# Editing a minibinder against a Massilia ribosomal subunit interface protein

The target is a ribosomal subunit interface protein from Massilia, possibly a single domain of it.

Target sequence: MQIQLNSDNRITGSPELLERVQADLEHELKHVASAITRVEVHLNDVNGAKGGEADKRCLLEARIKGAQPVAVESRAATIEQAISTAAGQLSRAIKTNLGKSDTAEKRGASIRHLRPDDEGE

Starting binder, 92 residues: SINNLKDENDFFFYGRVARVRLNSYLEDPEDAVTSAEQIYRFFLILLRRFEEYMEKNDASEKFKREYRILKEYRDMAYEAYLEEKAAKEAAQ

Predicted complex (target, then binder):
């Protein structure tokens, strides 16, 4: 599973951050990792040092073998929590897409259920 | 999500995502997460939202500059989409 990290001006994309992001994603995605070829990570600090808000943003985009890509987004108080939350969402979304793929093969169901865009349509 | 664009920082974030998607595709189309068609369509939706925002708000100069930059990227994404479509047709 290849991981590409993209961060904004307020978040330093250091080798140490990349290693932590990679370890967290490998851990959280271990049960679906064989289906994933690449994950692109987008990190953003919405408000800077303002306290008490979910001011870190993480968007994950995953390339899935034989399926449409999946994207998920989270916000949290820390980068670590935003990544962990988004990874859990990604794992669930991938499992759902794999279930839809199985159903589509059996029934010829609509492809519209495989929409890996930003949430909320 | 692109349906929840409240302030200019939300737009800047998705503007960056759109540009990174295109740059990643152009670097290695075969390993890209998203197709050129999906990238082009995302630029179209995002630019429409920029235009709607500017009609309703007194947008900053930074926002207007980002809009102009994204239009250039949309045109590059369109060319990438055309190349992808032609390659798929040739492979039949």

The site lies mainly on the target's β-strands. The binder's first helix runs across target N6, H42, N44, R57 and L59, and the loop after it rests by target R38, E40, E61 and R63. Many of these side chains are polar or charged, though their carbon portions also offer surface for packing.

All structures and outcomes here are computed, not measured, with each change in binding reflecting how a model rates the predicted interface. Each trial edits the working design, the best one so far.

## Trial 1: S24N

Binder S24, in the first helix, only grazes target Q4 and E40. What happens with asparagine there?

Result: Predicted affinity increases sharply, and S24N enters the working design. N24 hydrogen-bonds to target Q4 and E40, the binder shifts, and its V17 gains contact with target L59. The longer amide, both a donor and an acceptor, probably reaches partners that serine could not.

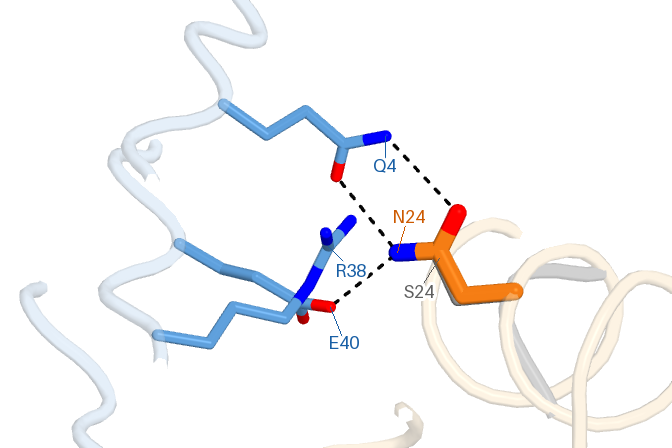
S24N near target Q4, R38 and E40, with the old binder laid onto the new pose, the old side chain gray, the new one orange and target residues blue. Here and below, any dashes link polar atoms that lie close in one sampled model; the text goes by what most predictions agree on, which may be fewer bonds.

## Trial 2: R16A

In the first helix, binder R16 lies against target S7 and D8 and hydrogen-bonds to the backbone of target L43. How does alanine compare?

Result: There is a large decrease in predicted affinity, and the edit is dropped. The model no longer places the binder with confidence. Alanine has neither arginine's reach nor its side-chain hydrogen-bond donors, which likely explains the loss.

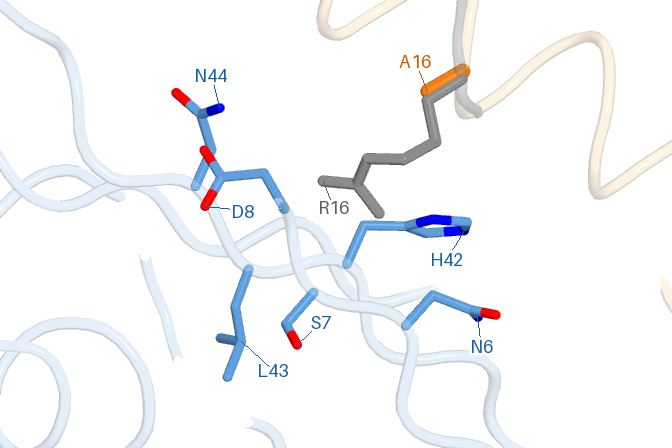
R16A with target S7, D8 and L43 among the residues drawn.

## Trial 3: R49K

Binder R49, in the second helix, has no lasting contact with the target. Does exchanging it for lysine matter?

Result: Predicted affinity stays about level, so R49 remains. The pose moves, but K49 also makes no steady contact, as one might expect of a charge-preserving swap outside the interface.

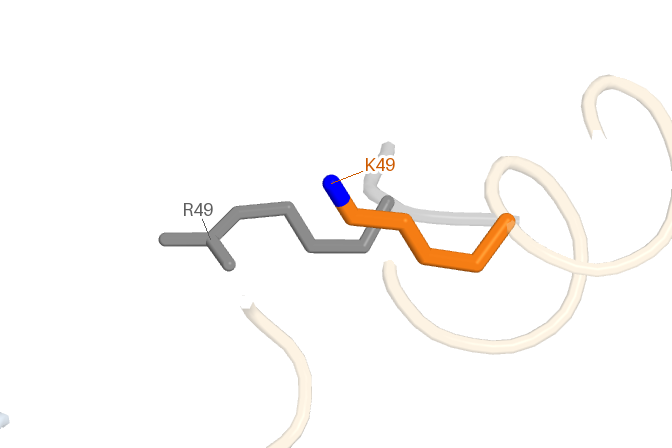
R49K, with no target residue close enough to be drawn.

## Trial 4: F13V

From the first helix, binder F13 nestles against target H42, N44, R57 and L59. What does valine, a smaller hydrophobic residue, do here?

Result: Predicted affinity decreases steeply, and F13 stays. No reliable pose emerges. Valine is probably too short to cover the patch that the flat phenyl ring spans.

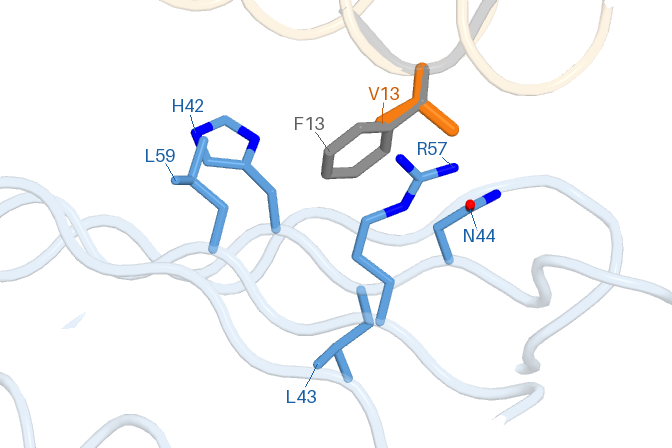
F13V laid onto the earlier design's pose, beside target H42, N44, R57 and L59.

## Trial 5: V33R

Binder V33, in the loop after the first helix, sits against target R38, E40, E61 and R63. How does arginine fare among these mixed charges?

Result: The edit brings a large decrease in predicted affinity and is discarded. The binder shifts, leaving R33 against target G66 and A67. Binder V17 loses target L59, binder E30 its backbone hydrogen bond to target R63, and binder D31 its salt bridge to target R38. A long, charged side chain apparently does not fit where valine sat.

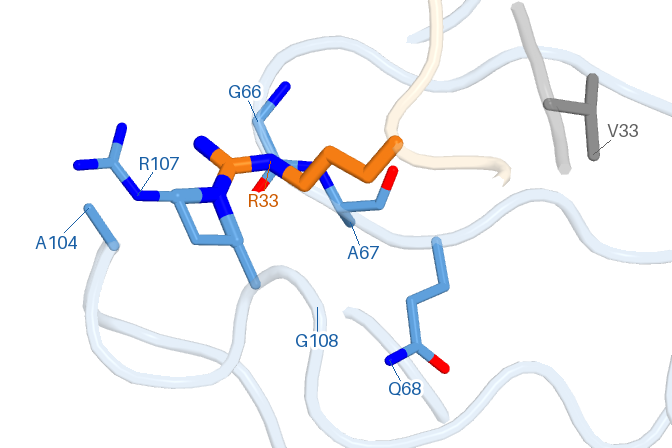
V33R near target G66, A67 and Q68, with the old binder laid onto the new pose.

## Trial 6: V20E

Binder V20, in the first helix, leans on target N6 and H42. What follows if glutamate faces this polar pair?

Result: Predicted affinity decreases, so the working design is unchanged. E20 still touches target N6 and hydrogen-bonds to target H42, but the pose shifts. Some contacts form, such as binder N9 with target V46, while binder F13 loses target H42, binder N24 its bond to target Q4, and binder D31 its salt bridge to target R38. The longer side chain may disturb its neighbors more than its own bond repays.

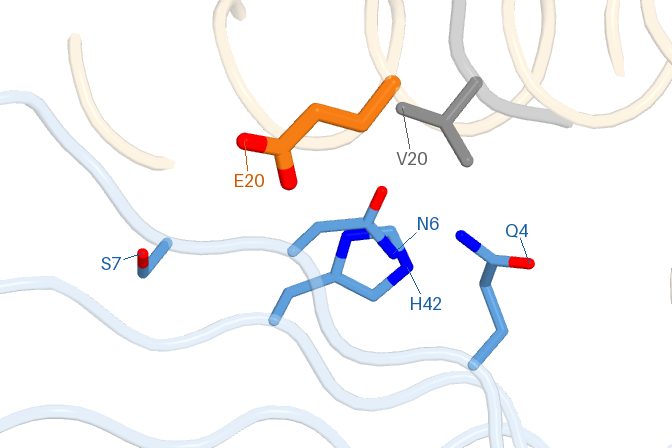
V20E with target Q4, N6, S7 and H42.

## Trial 7: V20L

Binder V20 is again the starting point, against target N6 and H42. What about leucine, which is nonpolar and one carbon larger?

Result: A large decrease in predicted affinity leaves V20 in place. L20 touches the same target residues in a shifted pose, so contacts alone do not explain the loss. Together with V20E, it suggests that this spot suits a compact side chain.

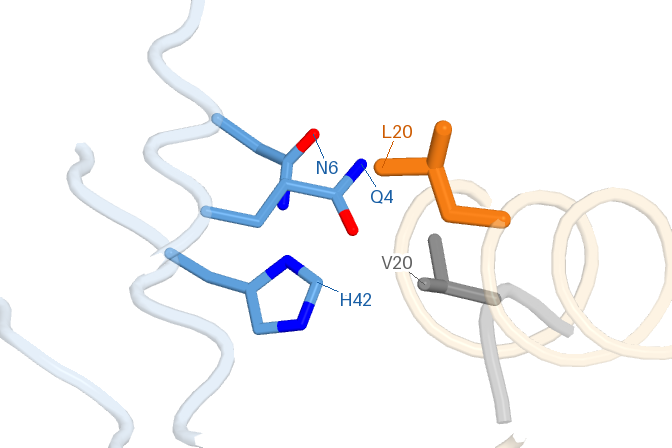
V20L with target Q4, N6 and H42.

## Trial 8: D10W

Early in the first helix, binder D10 forms salt bridges with target R57 and R75. What does tryptophan make of these arginines?

Result: Predicted affinity decreases greatly, and the edit is set aside. The binder's placement becomes uncertain. Tryptophan can stack on arginine, but here the lost negative charge, the added bulk or both seem to count for more.

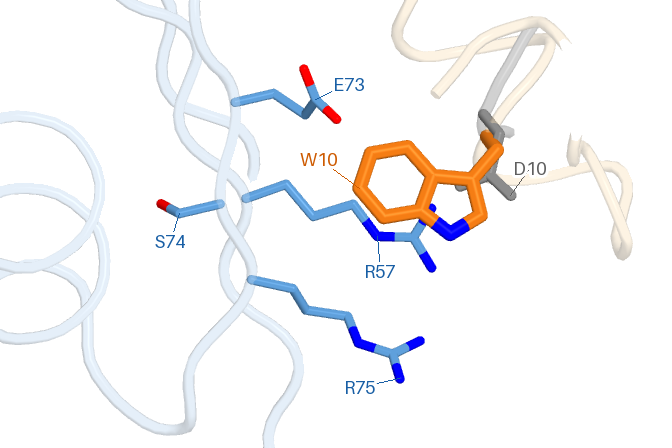
D10W with target R57, E73, S74 and R75.

## Trial 9: T34Y

Binder T34, in the loop, just brushes target E61 and P69. How does tyrosine change things?

Result: Predicted affinity increases, and T34Y joins S24N in the working design. Y34 rests on target E61 and P69 and hydrogen-bonds to E61, while binder V33 now also touches P69. Aromatic rings pair well with proline and a hydroxyl suits a carboxylate, so tyrosine plausibly serves both neighbors.

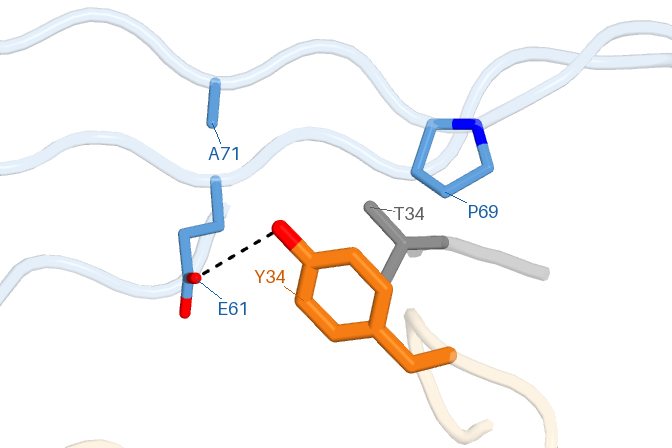
T34Y with target E61, P69 and A71.

## Trial 10: F13Y

The ring of binder F13 covers target H42, N44, R57 and L59. What is the effect of adding a hydroxyl?

Result: The decrease in predicted affinity is large, and F13 is retained. Y13 keeps target N44 and R57 but loses H42 and L59. Binder N24 gains packing on target E40, while binder S1 loses its backbone bond to target E73 and binder D31 its salt bridge to target R38. Given F13V as well, the patch seems closely matched to phenylalanine's size and nonpolar ring.

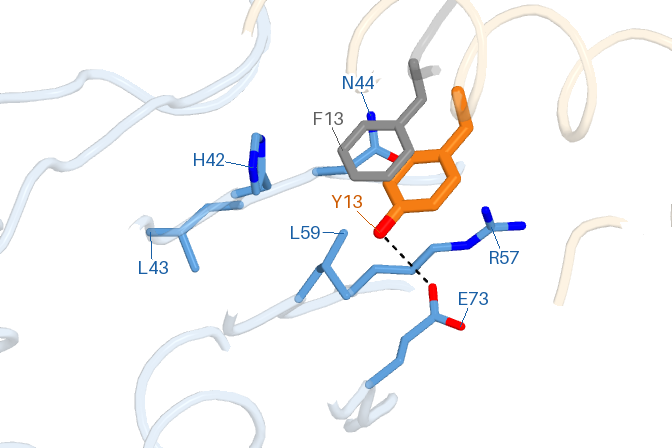
F13Y with target H42, N44, R57 and L59 among the residues drawn.

## Trial 11: E83A

Binder E83, in the third helix, makes no steady target contact. Does removing its charge have an effect?

Result: Predicted affinity is essentially unchanged, and the edit is not kept. A83 likewise has no steady partner, so the interface probably depends little on this side chain.

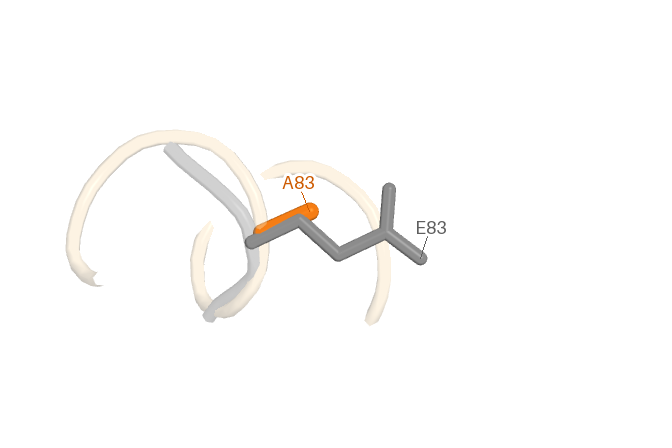
E83A, with no target residue near enough to show.

## Trial 12: E55A

Binder E55, in the second helix, also lacks a regular partner on the target. What does alanine do there?

Result: Little changes in predicted affinity, and E55 stays. The pose shifts, but A55 remains out of steady contact. A shift in pose need not mean a gain or a loss.

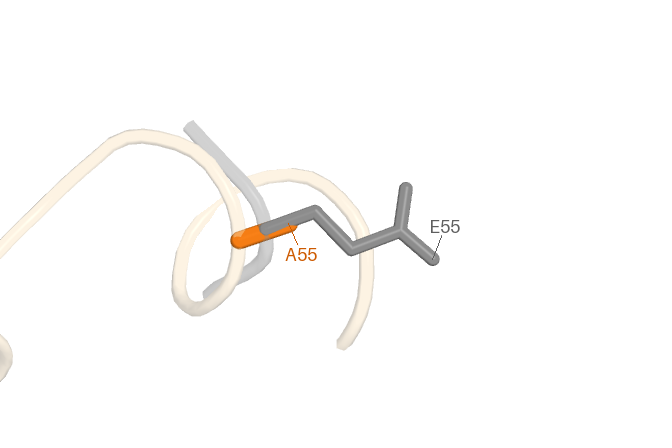
E55A, with no target residue within drawing range.

## Trial 13: V33D

Binder V33 now touches target R38, E40, E61, R63 and P69. How does a short, negative side chain fare?

Result: Predicted affinity decreases sharply, ruling the edit out. D33 forms a salt bridge with target R38 but lies close to the like charges of target E40 and E61. Binder N9 and D31 pick up contacts, while binder V17 loses target L59 and binder N24 its bond to target Q4. Repulsion and lost packing probably outweigh the gains. Recalling V33R, neither charge tried suits this mixed patch.

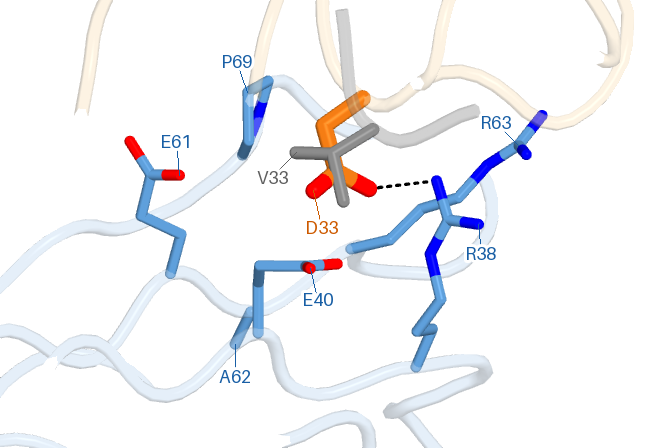
V33D with target R38, E40, E61, R63 and P69.

## Trial 14: D31F

In the loop, binder D31 forms salt bridges with target R38 and R63 and a backbone hydrogen bond to R63. What happens with phenylalanine?

Result: Predicted affinity holds roughly steady, and the working design keeps D31. F31 only skims those arginines, and the contacts do not explain why that costs so little. Perhaps the salt bridges contribute little, as is common when they are exposed to water.

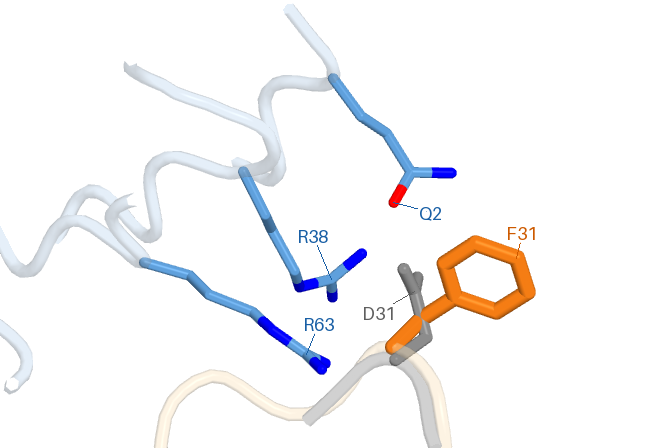
D31F with target Q2, R38 and R63.

## Trial 15: N4Y

Binder N4, in the N-terminal loop, has no consistent target contact. What does a large aromatic residue do here?

Result: No clear change in predicted affinity appears, so N4 remains. Y4 finds no steady partner either. Binder S1 loses its backbone bond to target E73, suggesting that this bond is dispensable.

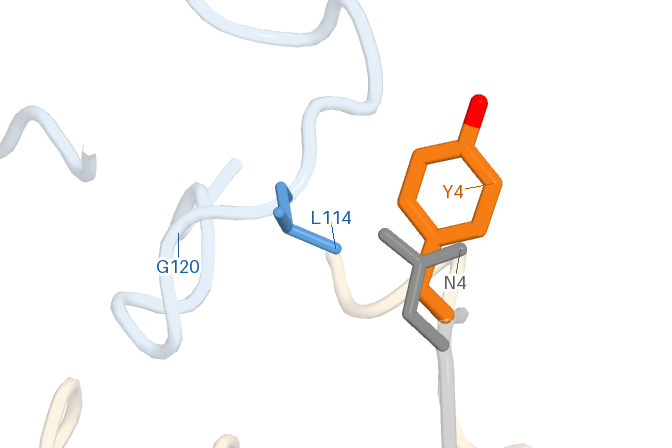
N4Y with target L114 and G120.

## Trial 16: V33I

Binder V33 lies against target R38, E40, E61, R63 and P69. How does isoleucine, a little larger and similarly branched, compare?

Result: Predicted affinity is about the same, and the edit is not carried forward. I33 keeps those contacts and adds target A62, while binder N9 gains a hydrogen bond to target N44. Unlike arginine and aspartate, isoleucine preserves valine's nonpolar character, which is probably why it is tolerated.

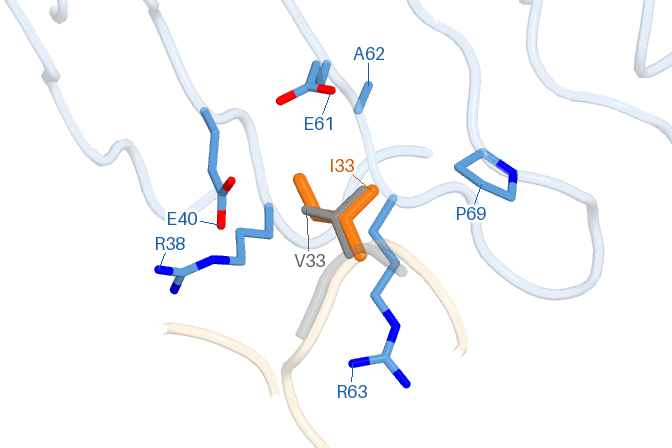
V33I with target R38, E40, E61, A62, R63 and P69.

## Trial 17: R16A

With Y34 in the working design, binder R16 touches target D8 and hydrogen-bonds to the backbone of target L43. What does alanine do in this setting?

Result: Predicted affinity decreases, and R16 stays. A16 makes no steady target contact, again pointing to arginine's reach and hydrogen bonding. The loss is milder than in trial 2, possibly because Y34 helps hold the binder in place.

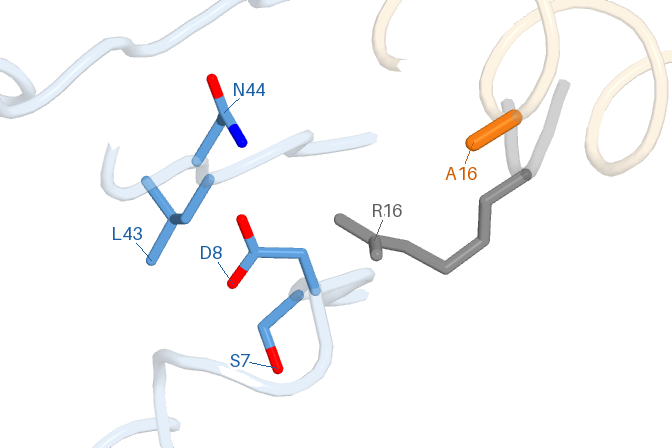
R16A with target S7, D8, L43 and N44.

## The best design

The best design carries S24N and T34Y. Its predicted affinity is far above that of the starting binder, and its interface is modelled with confidence.

Final sequence: SINNLKDENDFFFYGRVARVRLNNYLEDPEDAVYSAEQIYRFFLILLRRFEEYMEKNDASEKFKREYRILKEYRDMAYEAYLEEKAAKEAAQ

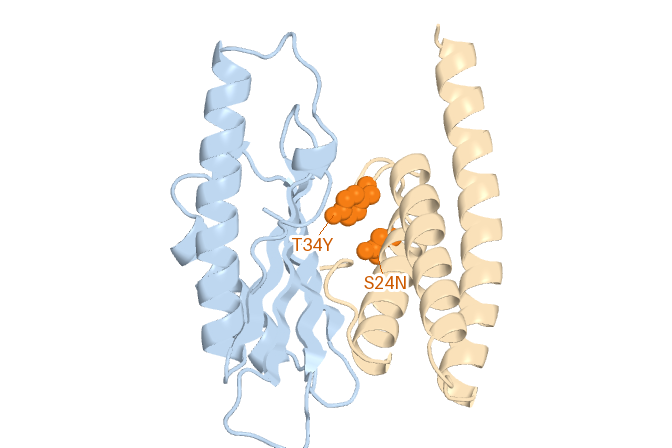
The whole final complex, with the target pale blue, the binder pale orange and the side chains that differ from the start as orange spheres.

## What this target wants from a binder

Along the binder's first helix, the predictions favor aspartate at 10 facing target R57 and R75, phenylalanine at 13 over target H42, N44, R57 and L59, and arginine at 16 reaching target D8 and the L43 backbone. They also favor a compact valine at 20 against target N6 and H42, and asparagine at 24 bonding to target Q4 and E40.

In the binder's loop, they favor valine or isoleucine at 33 on the mixed-charge patch of target R38, E40, E61 and R63, and tyrosine at 34 against target E61 and P69. Both gains come from enlarging a small residue that was already just within reach of the target.

The predictions argue against tryptophan at binder position 10, a smaller or hydroxylated residue at 13, truncation at 16, longer side chains at 20 and charge at 33. They are largely indifferent to the edits tried at binder positions 4, 49, 55 and 83, and even to losing the salt bridges at 31.